User: The target is YadI, a putative phosphotransferase enzyme IIA component: MLGWVITCHDDRAQEILDALEKKHGALLQCRAVNFWRGLSSNMLSRMMCDALHEADSGEGVIFLTDIAGAPPYRVASLLSHKHSRCEVISGVTLPLIEQMMACRETMTSSEFRERIVELGAPEVSSLWHQQQKNPPFVLKHNLYEY

The starting design is a 73-residue minibinder: MSSSEIIDRILEQFKDLLSEEDLRFIREFAEFYAEENGIDLSEDNLEFTVEMLTYIVNFMLWDEVERGRIKLV

Where do they meet?

Reply: The binder's second and third helices cover a hydrophobic patch around target Val75, Leu78 and Leu79, flanked by Arg46 and Arg74. The binder also reaches the target's C-terminal loop, including Asn134, Leu139 and Tyr146. All structures and binding effects here are computed predictions, not measurements.

User: What does Phe14Met/Phe32Gln do to the binder?

Reply: The modelled interface deteriorates. Binder Phe14 originally rests against target Leu139, and Phe32 against target Ser45, Arg46 and Cys49. The variant has no reliable placement, so its contacts are unknown, but flexible side chains may cover these surfaces less well than rings. The start remains the working design.

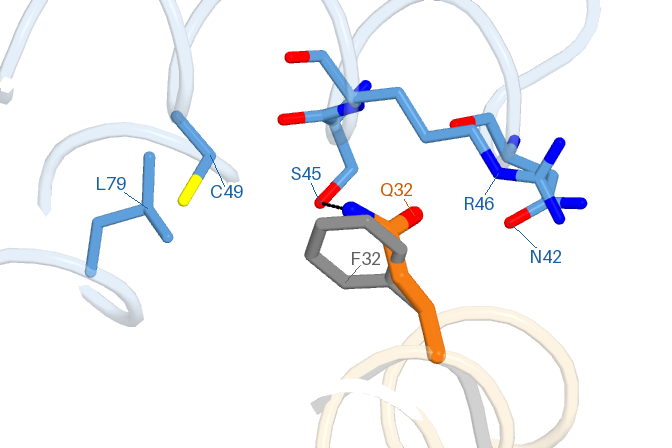
Phe32Gln near target Ser45, Arg46 and Cys49, with the old side chain gray, the new one orange and target residues blue. Here and below, any dashes link polar atoms that lie close in one sampled model; the text goes by what most predictions agree on, which may be fewer bonds.

User: And Phe25His/Glu35His?

Reply: It deteriorates sharply, leaving the binding mode uncertain. In the working design, Phe25 touches target Ser41, Val75 and Leu78, while Glu35 forms a salt bridge with target Arg46. Histidine is more polar than phenylalanine and lacks glutamate's charge, so either edit could hurt.

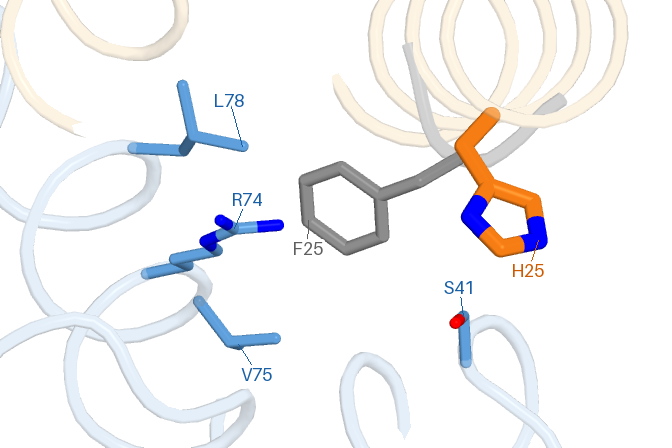
Phe25His beside target Ser41, Val75 and Leu78.

User: What about Phe25Leu/Arg67Lys?

Reply: The predicted interface is far worse, with no dependable fit. Leucine keeps binder position 25 hydrophobic but may underfill the ring's space. Lysine may miss the hydrogen bond from binder Arg67 to the backbone of target Ala68.

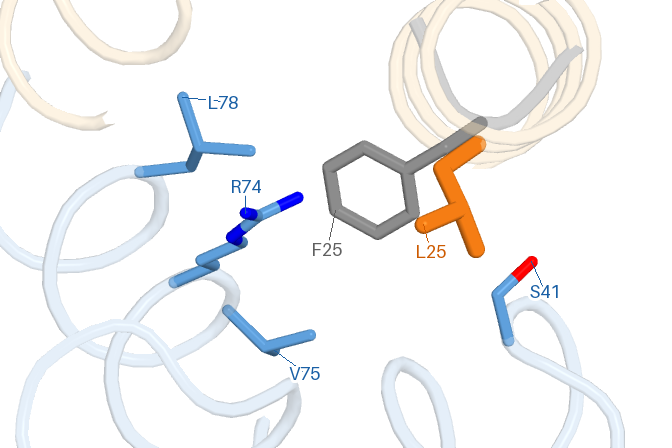
Phe25Leu beside target Ser41, Val75 and Leu78.

User: How does Phe14Lys/Tyr55Asn fare?

Reply: The interface deteriorates greatly in the model. Binder Tyr55 normally lies against target Leu78 and His81 and hydrogen-bonds to the Ser77 backbone. New contacts are unresolved, but asparagine probably falls short, while lysine puts a charge where binder Phe14 meets hydrophobic target Leu139.

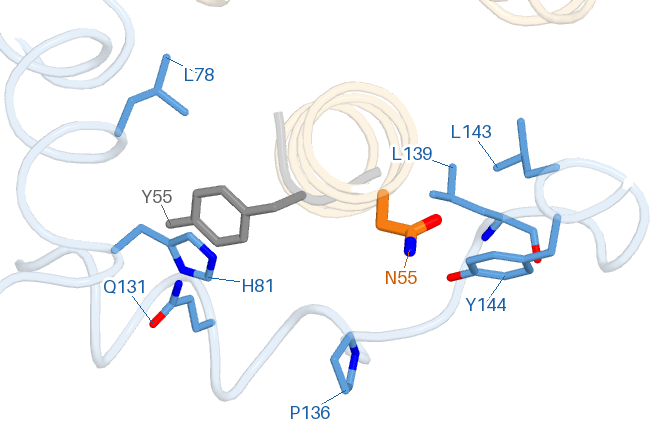
Tyr55Asn laid onto the working design's pose, near target Leu78 and His81.

User: What happens with Asn58Ser/Arg67Gln?

Reply: The modelled interface deteriorates. Binder position 58 trades target Leu139 for Phe137, and Gln67 gives up target Ala68 without finding a lasting partner. Binder Trp62 gains target Gln130, but binder Asp63 and Glu64 lose their salt bridges to target Arg74, and binder Glu66 its hydrogen bond to target Asn134. Those indirect losses may explain the decline.

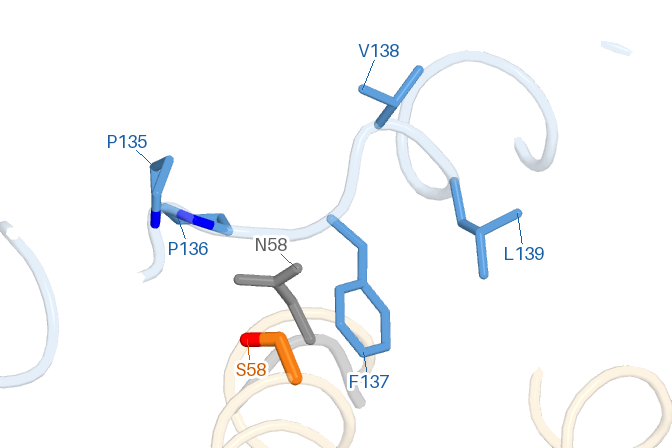
Asn58Ser beside target Phe137 and Leu139.

User: And Asn58His/Met60Asp?

Reply: A large deterioration follows, and the complex cannot be modelled confidently. Binder Met60 leans on target Arg74. Aspartate might seem complementary, but it removes nonpolar surface and adds charge near binder Asp63 and Glu64. Histidine may also be awkward where binder Asn58 meets target Leu139.

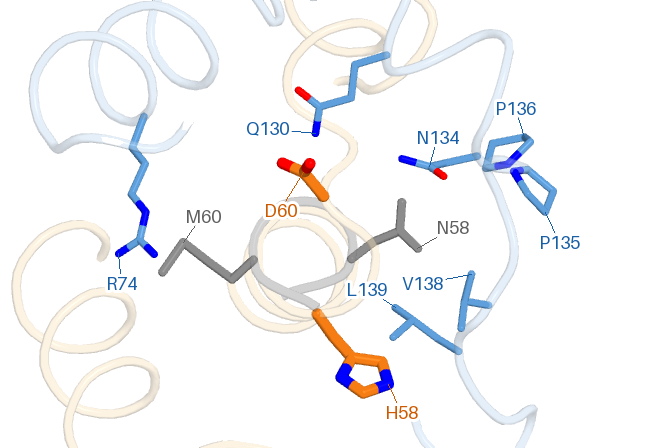
Asn58His/Met60Asp laid onto the working design's pose, near target Arg74 and Leu139.

User: What does Glu35Gly/Leu46Asp give?

Reply: A much poorer predicted interface, with no trustworthy arrangement. Glycine removes binder Glu35's bridge to target Arg46 and may loosen the helix. Binder Leu46 has no persistent target partner, so contacts say little about that edit.

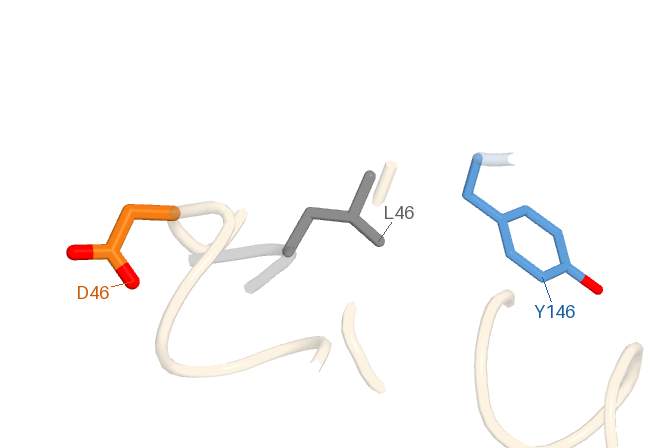
Leu46Asp laid onto the working design's pose, near target Tyr146.

User: How about Asp22Leu/Leu61Gln?

Reply: The modelled interface deteriorates, and its geometry becomes uncertain. Leucine cannot reproduce binder Asp22's salt bridge with target Arg74. Binder Leu61 only grazes target Leu139, though making it polar could also contribute.

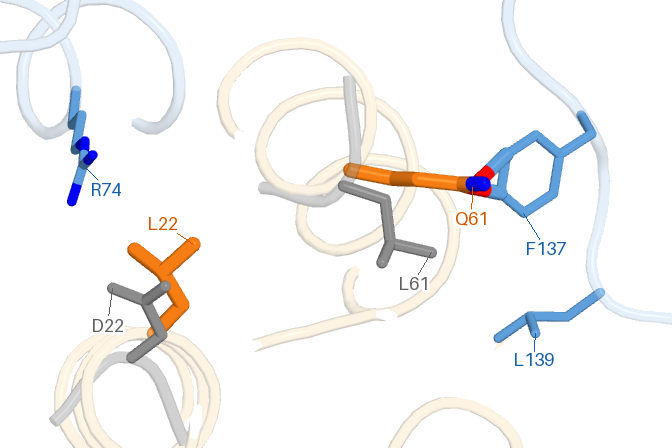
Asp22Leu/Leu61Gln with target Arg74, Phe137 and Leu139.

User: And Phe25Ser/Phe32Gln?

Reply: The deterioration is severe, with no convincing docking predicted. Binder rings covering target Val75 and Leu78, and Ser45 and Cys49, give way to polar groups, probably sacrificing hydrophobic burial.

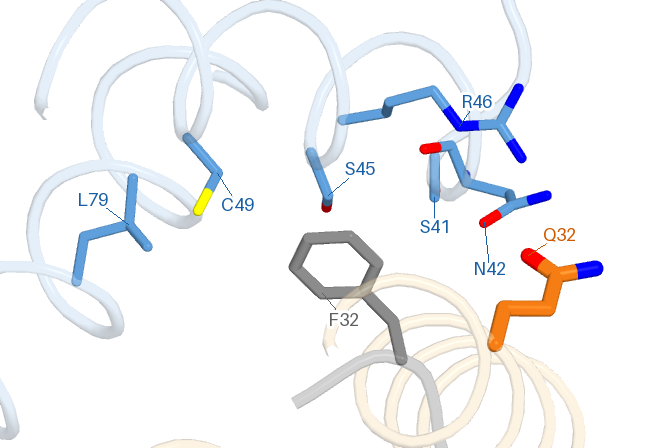
Phe32Gln among target Ser45, Arg46 and Cys49.

User: What about Phe25Ile/Phe29Ile?

Reply: The modelled interface deteriorates steeply. Both binder rings normally touch target Leu78, with Phe29 also reaching target Ser45 and Leu79. The variant's contacts cannot be trusted, but shorter, beta-branched isoleucine may supply hydrophobicity without the necessary shape.

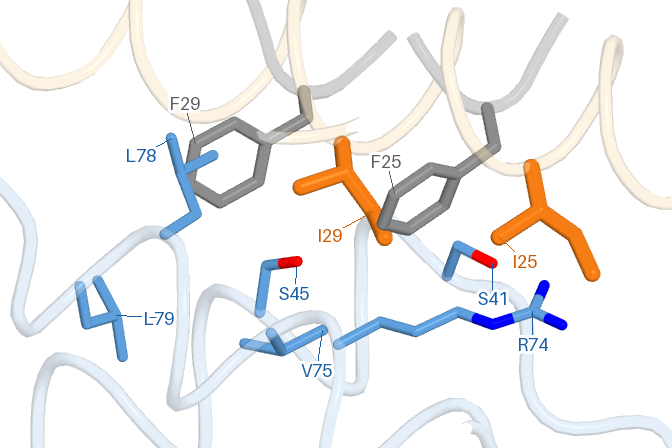
Phe25Ile/Phe29Ile around target Val75, Leu78 and Leu79.

User: How does Phe32Tyr/Ile56Leu compare?

Reply: Far worse, with no settled predicted complex. Tyrosine adds a hydroxyl where binder Phe32 meets target Cys49, and leucine shifts the branching where binder Ile56 meets target Leu78. Both edits are conservative, suggesting a tight fit at one or both sites.

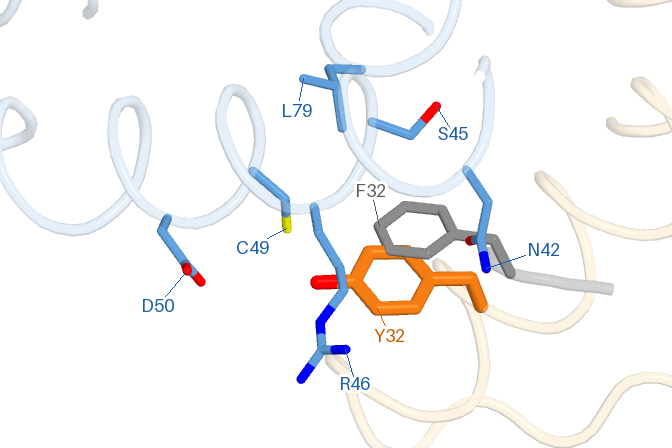
Phe32Tyr near target Arg46, Cys49 and Asp50.

User: And Phe32Thr/Trp62Phe?

Reply: The interface deteriorates heavily in the model, and placement is unclear. Binder Trp62 sits against target Asn134 and Pro135, hydrogen-bonding to the latter's backbone. Phenylalanine lacks its ring NH, while threonine probably covers less of the target helix than binder Phe32.

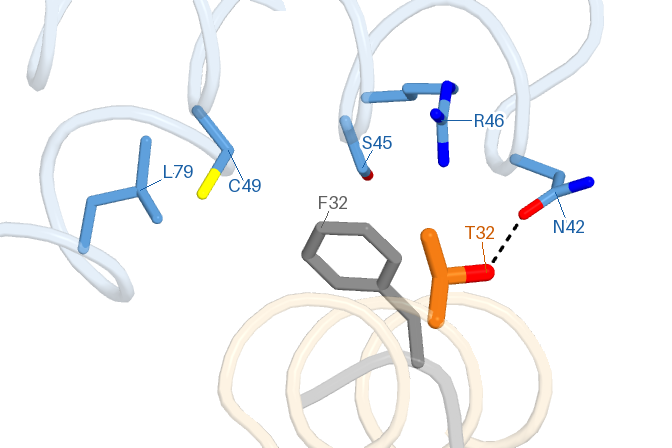
Phe32Thr near target Ser45, Arg46 and Cys49.

User: What follows from Tyr55Asn/Phe59Gln?

Reply: A major deterioration, without a credible modelled fit. Binder Phe59 spans target Tyr73, Arg74, Ser77, Leu78 and Leu127, one helical turn from binder Tyr55. Replacing both rings with amides likely strips much of the cover from target Leu78.

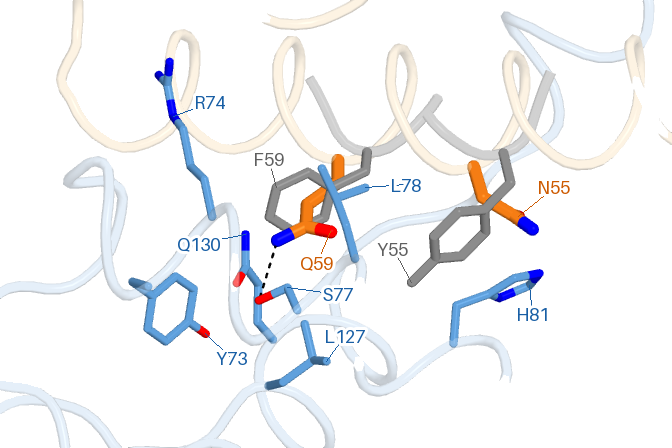
Tyr55Asn/Phe59Gln facing target Arg74, Ser77, Leu78 and His81.

User: What about Gln13Phe/Trp62Tyr?

Reply: The predicted interface deteriorates, and the new contacts are undetermined. Binder Gln13 only brushes target Asn142, which offers little explanation. Tyrosine places its hydrogen-bond donor differently from binder Trp62 and may miss target Pro135.

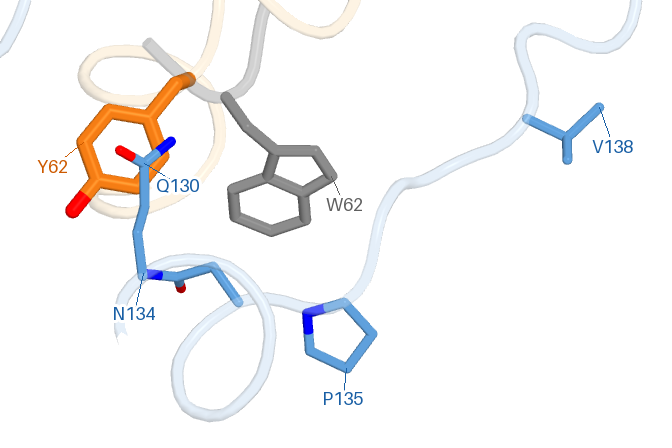
Trp62Tyr beside target Asn134 and Pro135.

User: And Phe29Pro/Asp63Phe?

Reply: The modelled interface deteriorates, with the binder's orientation in doubt. Proline removes a ring from beside target Leu78 and Leu79 and may kink the binder's second helix. Phenylalanine cannot keep binder Asp63's salt bridge to target Arg74. The working design is still the start.

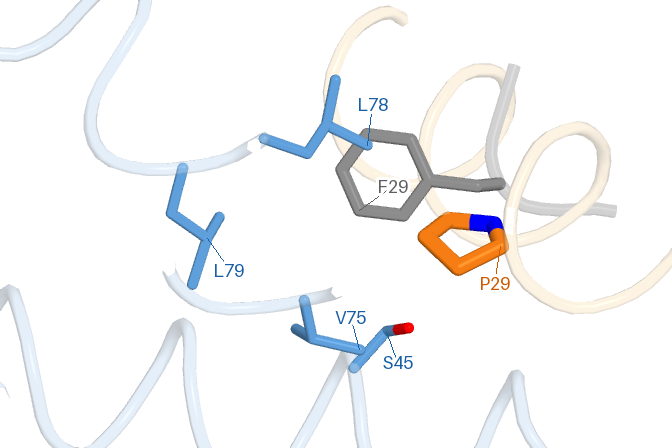
Phe29Pro near target Ser45, Leu78 and Leu79.

User: How does Glu66Gln/Arg67Gln fare?

Reply: The modelled interface improves greatly, and this becomes the working design. Binder Gln66 gives up the salt bridge to target Lys133 but keeps the hydrogen bond to target Asn134 and now nestles against it. Binder position 67 moves from target Ala68 to Gln67's new partner, target Gly69.

Elsewhere, binder Glu28 gains a hydrogen bond to the target's Ser41 backbone, and binder Phe25 reaches target Arg74, while binder Glu51, Phe59 and Trp62 lose their respective contacts with target Lys82, Leu127 and Asn134. Neutral amides may suit this edge better. Neither edit earns credit alone, and Arg67Gln also appears in the poorer variant with Asn58Ser.

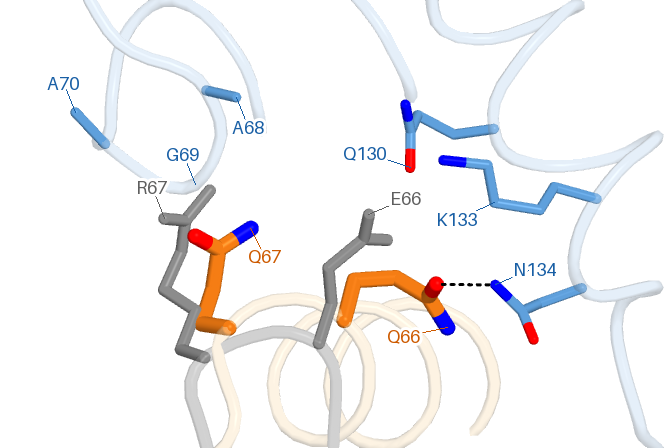
Glu66Gln/Arg67Gln near target Ala68, Gly69, Lys133 and Asn134.

User: What about Leu46Glu/Met60Val?

Reply: The predicted interface improves, and both edits are carried forward. In the working design, Leu46 touches target Tyr146; glutamate adds a hydrogen bond to it and reaches target Tyr144. Binder Val60 only skims target Arg74, where methionine lies against it. Binder Glu28 gains target Ser40 but loses hydrogen bonding to target Asn42, and binder Phe29 trades target Leu79 for Val75. A better hold on the target's tail may explain the gain, though neither edit is isolated.

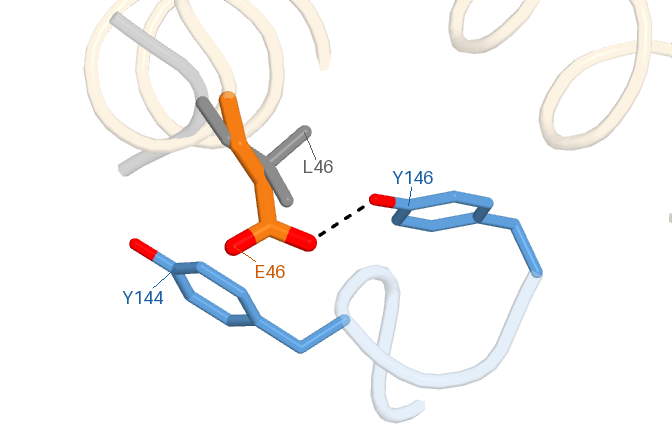
Leu46Glu beside target Tyr144 and Tyr146.

User: Which design is best overall?

Reply: Leu46Glu/Met60Val/Glu66Gln/Arg67Gln, whose interface is confidently modelled and predicted to be far better than the start's: MSSSEIIDRILEQFKDLLSEEDLRFIREFAEFYAEENGIDLSEDNEEFTVEMLTYIVNFVLWDEVQQGRIKLV

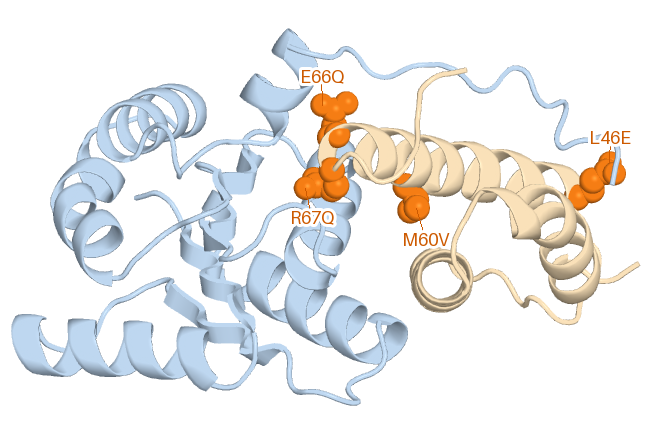
The final complex, with the target pale blue, the binder pale orange and side chains differing from the start as orange spheres.

User: What does this target want from a binder?

Reply: The predictions favor an aromatic core over the target helices around Ser45 and Leu78: binder Phe25, Phe29, Phe32, Tyr55 and Phe59. They favor acids beside it, with binder Asp22, Asp63 and Glu64 facing target Arg74, and binder Glu35 facing target Arg46. Along the target's tail, they favor binder rings at Phe14 and Trp62 and hydrogen-bonding groups at Glu46 and Asn58. Neutral glutamines together suit binder positions 66 and 67, and valine is tolerated at 60.

Because the edits come in pairs, individual preferences remain inferences. Still, the predictions argue against shrinking the core rings or making them polar, removing the acids that pair with target arginines, and putting glycine or proline in the binder's second helix.